# Editing a nanobody against a Kroppenstedtia Asp23 family protein

A lone tryptophan sits in a loop of the target, an Asp23 family protein from Kroppenstedtia. Together with nearby helices and a charged loop, it forms the site for a 113-residue nanobody.

Target: MGAPEREVQGALEAAVAAAAANTEGIQKVTGCEVEVKSPESLVREGERAVTVRLKMVVEYGANIPEVGKRVAGGVRQTIFRISGWGLSEIVLEVEDVYLPDHTAEEGPEKG

Starting binder: EVQLVESGGGVVQPGGSLRLSCVASRISVSLNVMAWYRQTPGNQRDWLATINILGETMYADSVKGRFTVSRDNAKNTVYLQMNSLRPEDTALYYCRDKHNDYWGQGTLVTVSS

Every complex here is modeled, and every binding outcome is a prediction rather than a measurement. Numbering runs sequentially along each chain, not by antibody convention. Each design edits the parent, the best binder so far, and its edits carry forward only if it becomes the new parent.

## Tyrosine in place of Leu31, lysine in place of Leu54

The binder's Leu31, in CDR1, makes a backbone hydrogen bond to target Arg81, while Leu54, in CDR2, rests against target Val8 and Ile82. After these edits, the binder is predicted to bind more loosely. No reliable pose emerges, but lysine's charge may suit that nonpolar patch poorly.

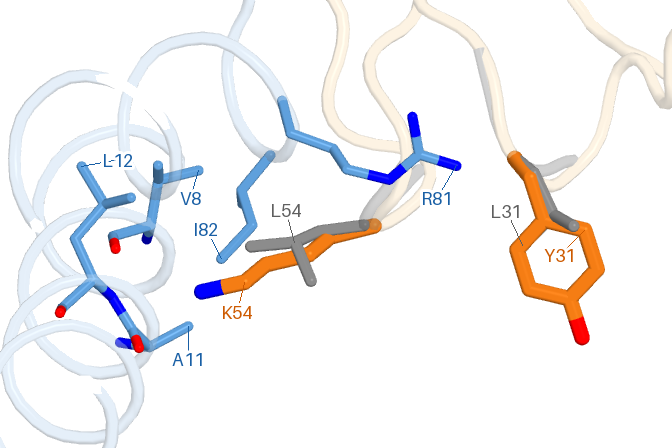
Lys54 and Tyr31 overlaid on the parent's pose near target Val8, Arg81 and Ile82, with old side chains gray, new ones orange and target residues blue. The close-ups each come from a single predicted structure, whose polar contacts are dashed; the text goes by what most predictions agree on, which may be fewer bonds.

## Tyrosine in place of Asn52, aspartate in place of Glu56

In CDR2, Asn52 touches target Ser83 and Glu56 touches target Val8. The pair is a predicted loss for binding. The new contacts are uncertain, though tyrosine may be too bulky at 52.

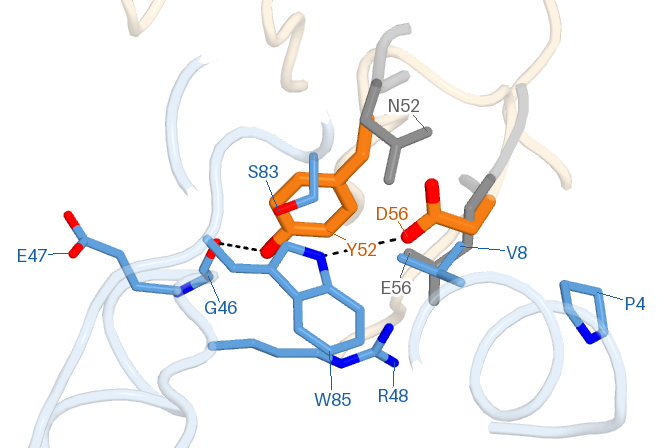
Tyr52 and Asp56 with target Val8, Ser83 and Trp85.

## Isoleucine in place of Asn52, threonine in place of His99

Asn52 meets target Ser83, while His99, in CDR3, lies against target Phe80 and Arg81 and hydrogen-bonds to their backbone. Compared with the parent, this design shows a predicted gain in affinity and replaces it. Ile52 adds target Val8, whereas Thr99 only grazes histidine's partners. The added nonpolar contact may outweigh the lost hydrogen bonds.

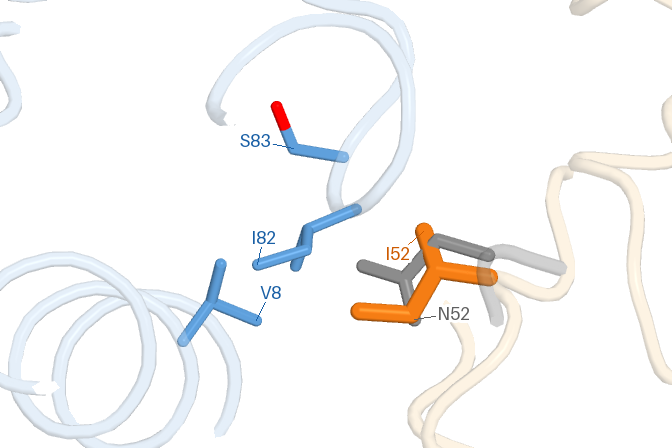
Ile52 with target Val8, Ile82 and Ser83.

## Phenylalanine in place of Leu54, tryptophan in place of Glu56

Leu54 touches target Ile82, and Glu56 lies against target Val8 and the like-charged Glu7. After both edits, the binder is predicted to bind tighter and becomes the parent. Both rings keep those neighbors and add target Ala11, although binder Val33 loses target Gly84. Broader packing and relief of charge repulsion probably contribute.

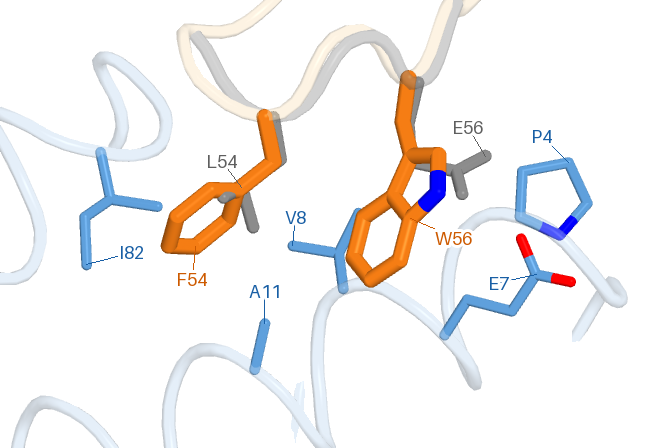
Trp56 and Phe54 with target Glu7, Val8, Ala11 and Ile82.

## Valine in place of Ile53, glutamate in place of Met58, leucine in place of Tyr59

Within CDR2, Ile53 touches target Ile82, Met58 touches target Trp85, and Tyr59 has no lasting partner. The trio is a predicted gain for binding and carries forward. Val53 adds a backbone hydrogen bond with target Ile82, Glu58 forms a salt bridge with target Arg48, and Val33 regains target Gly84. Leu59 stays unengaged, so the new polar links are plausible causes.

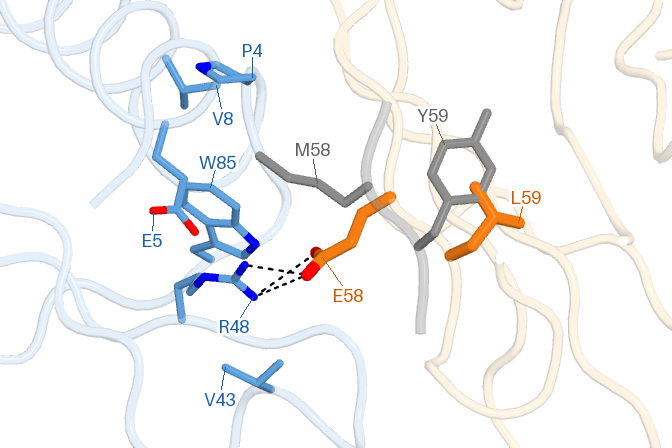
Glu58 and Leu59 with target Arg48 and Trp85.

## Aspartate in place of Phe54, leucine in place of Trp56

Phe54 covers target Val8, Ala11 and Ile82, and Trp56 covers target Pro4, Val8 and Trp85. Against the parent, this design shows a large predicted loss of affinity. Asp54 merely brushes target Ala11, Leu56 reaches only target Glu7 and Val8, and Val53 releases target Ile82. The smaller side chains apparently cannot cover this largely nonpolar surface.

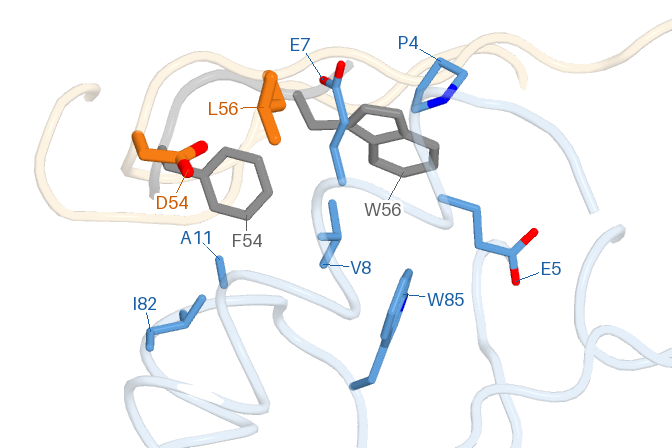
Leu56 and Asp54 with target Val8, Ala11 and Trp85.

## Tryptophan in place of Val33 and Phe54, tyrosine in place of Thr99

Val33, in CDR1, touches target Ser83 and Gly84, Phe54 covers its nonpolar patch, and Thr99 meets target Arg81. After these edits, the binder is expected to bind far more loosely. Its placement is unresolved, but three enlarged side chains could crowd the interface.

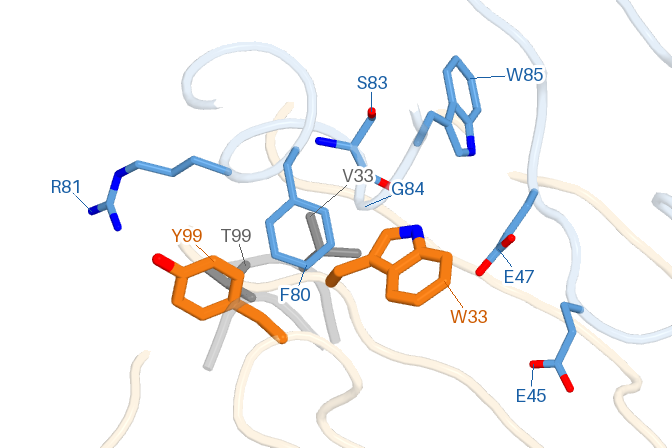
Trp33 and Tyr99 with target Phe80, Arg81 and Gly84.

## Methionine in place of Trp56, arginine in place of Lys98

Trp56 spans target Pro4, Val8 and Trp85. Lys98, in CDR3, forms a salt bridge with target Glu47 and a hydrogen bond to the target's Gly84 backbone. The pair is a large predicted loss for binding. Arg98 preserves both polar links, but Met56 retains only target Val8, and Val33 loses target Gly84. The missing ring is the likelier cause.

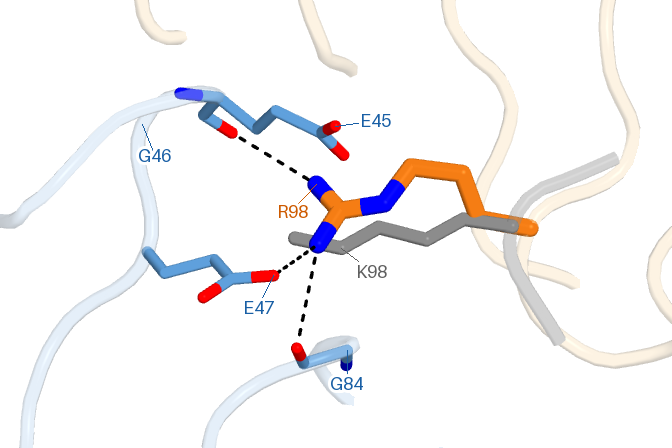
Arg98 with target Glu47 and Gly84.

## Alanine in place of Ile52, serine in place of Gly55

Ile52 touches target Val8 and Ser83, while Gly55 makes no steady contact. Relative to the parent, this design shows a computed gain in affinity and succeeds it. Ala52 keeps only target Ser83, and Ser55 remains free. Val53 shifts its packing and backbone bond from target Ile82 to Arg81, and Val33 trades target Ser83 for Phe80. The edits may let CDR2 settle differently.

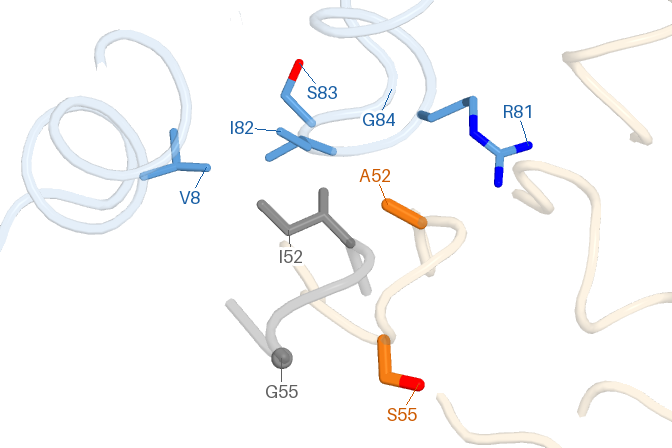
Ala52 and Ser55 with target Val8, Arg81 and Ser83.

## Isoleucine in place of Val53, glutamate in place of Trp56

Val53 holds target Arg81, and Trp56 contacts target Pro4, Val8, Ser83 and Trp85. After these two reversions, the binder is predicted to bind much more loosely. No dependable pose results, but glutamate presumably sacrifices ring packing and restores repulsion from target Glu7.

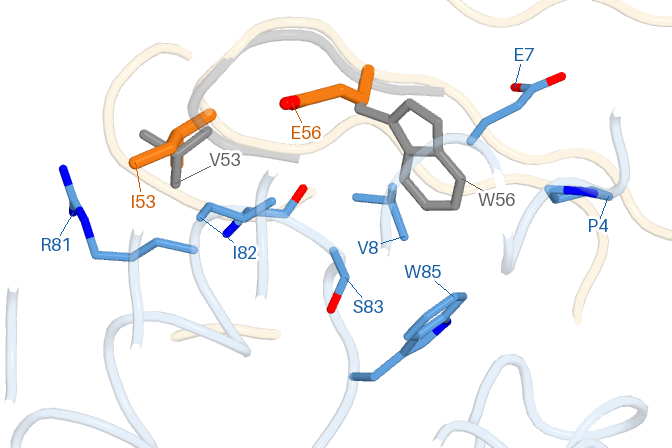
Glu56 and Ile53 overlaid on the parent's pose near target Glu7, Arg81 and Trp85.

## Leucine in place of Asn32, alanine in place of Thr57

Neither Asn32 in CDR1 nor Thr57 in CDR2 steadily touches the target. The pair is a predicted gain for binding and is kept. The replacements also lack partners, though Trp56 now lies against target Glu7 as well. Contacts at the edited positions do not explain the gain.

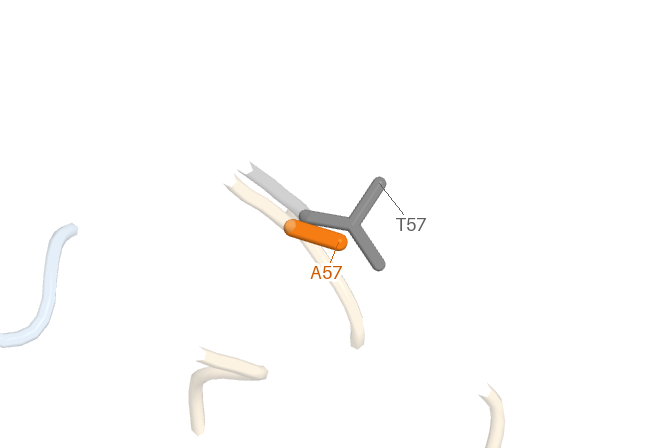
Ala57, with no target residue near enough to draw.

## Proline in place of Leu31, arginine in place of Phe54

Leu31 now only grazes target Arg81, while Phe54 rests on target Arg81 and Ile82. Compared with the parent, this design shows a steep predicted loss of affinity. Neither new residue holds a contact. Arg54 gives up the ring's packing and may be repelled by target Arg81, while proline could distort CDR1.

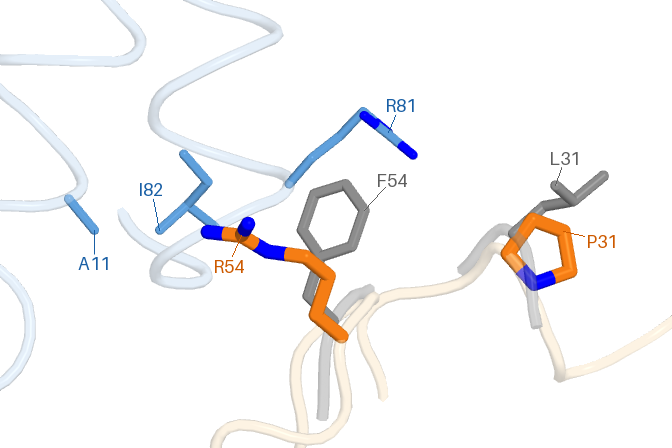
Arg54 and Pro31 with target Ala11, Arg81 and Ile82.

## Phenylalanine in place of Leu31, serine in place of Val33

Leu31 brushes target Arg81, and Val33 sits against target Phe80 and Gly84. These edits are a large computed loss for binding. Phe31 finds no partner, Ser33 keeps only target Phe80, and Trp56 loses a hydrogen bond to target Glu7. A new bond from framework Tyr37 to the target's Glu45 backbone apparently cannot offset these losses.

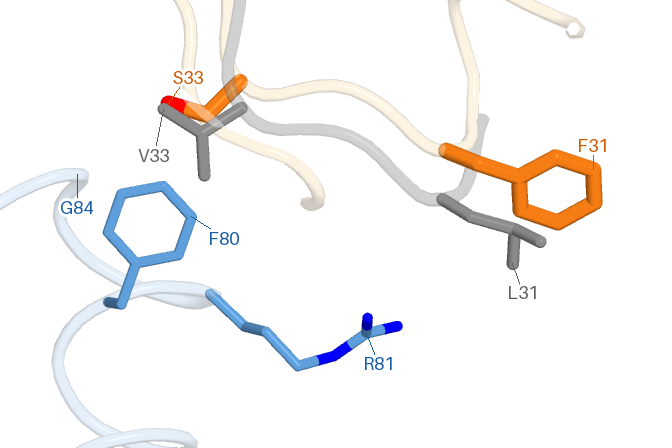
Ser33 and Phe31 with target Phe80, Arg81 and Gly84.

## Glutamate in place of Ala52, aspartate in place of Glu58

Ala52 touches target Ser83. Glu58 meets target Pro4, pairs with target Arg48 and hydrogen-bonds to target Trp85. After these edits, the binder is expected to bind far more loosely. The pose is uncertain, but Glu52 may force a charge into a tight space, and the shorter Asp58 may not reach its partners.

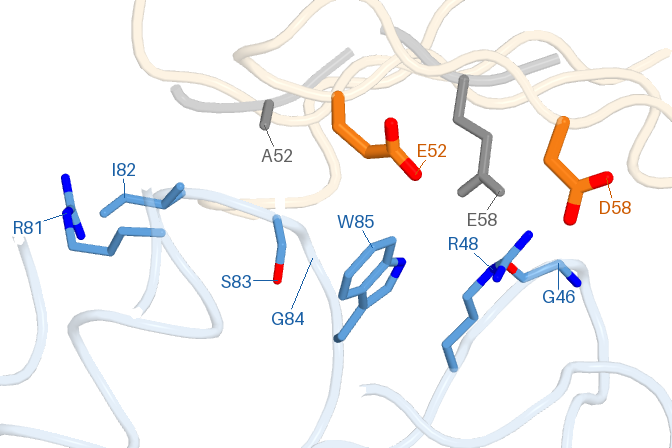
Glu52 and Asp58 with target Arg48, Ser83 and Trp85.

## Asparagine in place of Leu31, valine in place of Thr50, leucine in place of Lys98

Leu31 skims target Arg81, Thr50 in CDR2 skims target Gly84, and Lys98 engages target Glu47, Phe80 and Gly84. The trio is a large predicted loss for binding. No clear pose emerges, but leucine can form neither of lysine's polar links, which probably matters.

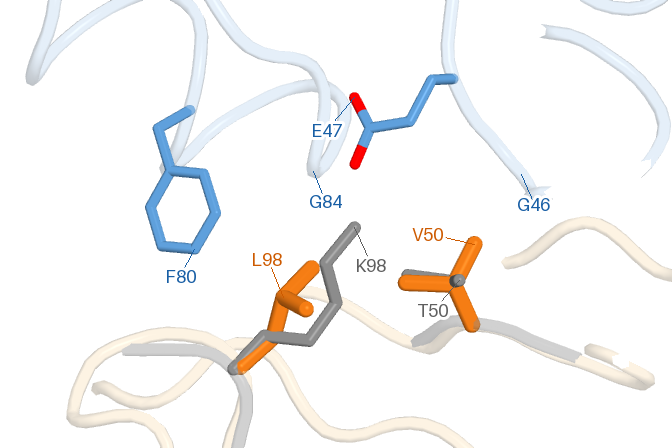
Leu98 and Val50 overlaid on the parent's pose near target Glu47, Phe80 and Gly84.

## Tyrosine in place of Leu31, leucine in place of Thr50

Leu31 and Thr50 lightly touch target Arg81 and Gly84, respectively. Against the parent, this design shows a predicted loss of affinity. Tyr31 has no steady partner, Leu50 presses on target Gly84, and Lys98 gains a hydrogen bond to the target's Gly46 backbone. Glu58 loses its bond to target Trp85, perhaps because the added bulk shifts the fit.

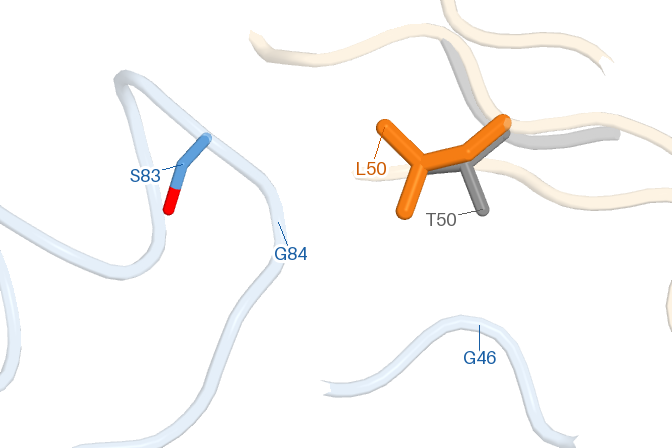
Leu50 with target Gly46, Ser83 and Gly84.

## Isoleucine in place of Phe54, lysine in place of Glu58, leucine in place of Lys98

Phe54 covers target Arg81 and Ile82, while Glu58 and Lys98 pair with target Arg48 and Glu47, respectively. After these edits, the binder is predicted to bind much more loosely. Its contacts cannot be assigned, but removing both salt bridges and setting lysine near target Arg48 would plausibly weaken the modeled complex.

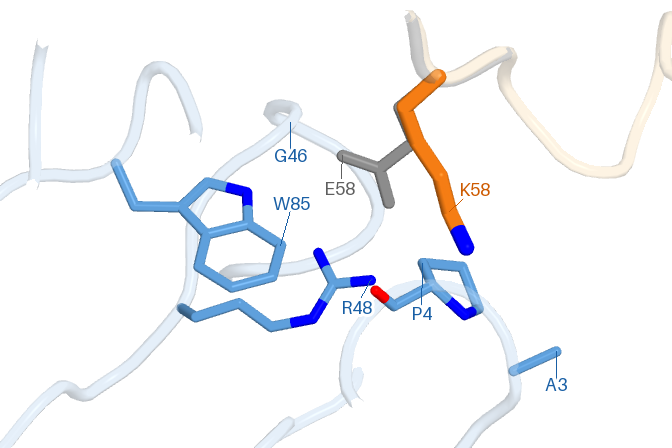
Lys58 overlaid on the parent's pose near target Pro4, Arg48 and Trp85.

## The accumulated edits and what the target wants

The best design carries the new residues Leu32, Ala52, Val53, Phe54, Ser55, Trp56, Ala57, Glu58, Leu59 and Thr99. It is predicted to bind far better than the start, through a confidently modeled interface.

Final binder: EVQLVESGGGVVQPGGSLRLSCVASRISVSLLVMAWYRQTPGNQRDWLATIAVFSWAELADSVKGRFTVSRDNAKNTVYLQMNSLRPEDTALYYCRDKTNDYWGQGTLVTVSS

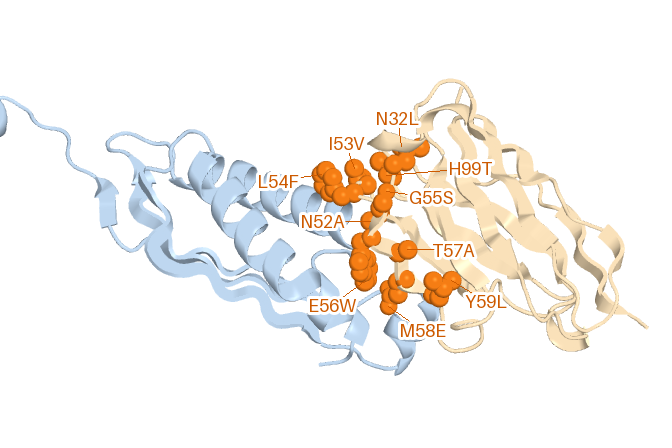
The final complex, with the target pale blue, the binder pale orange and changed side chains as orange spheres.

The predictions favor two aromatic residues in CDR2: Phe54 on target Arg81 and Ile82, and Trp56 across target Pro4, Glu7, Val8, Ser83 and Trp85. They also favor complementary charges, with Glu58 facing target Arg48 and Lys98 facing target Glu47.

Along the target's stretch from Phe80 to Gly84, compact binder residues fare best in the predictions: Val33, Thr50, Ala52, Thr99 and the backbone-bonded Val53. Framework Trp47 rests on target Glu45 and Gly46, as it does at the start.

The predictions disfavor charge at binder position 54, loss of the ring at 56, removal of the salt bridges, and bulky side chains at 33 or 50. Because every design combines edits, each of these single-position preferences remains an inference.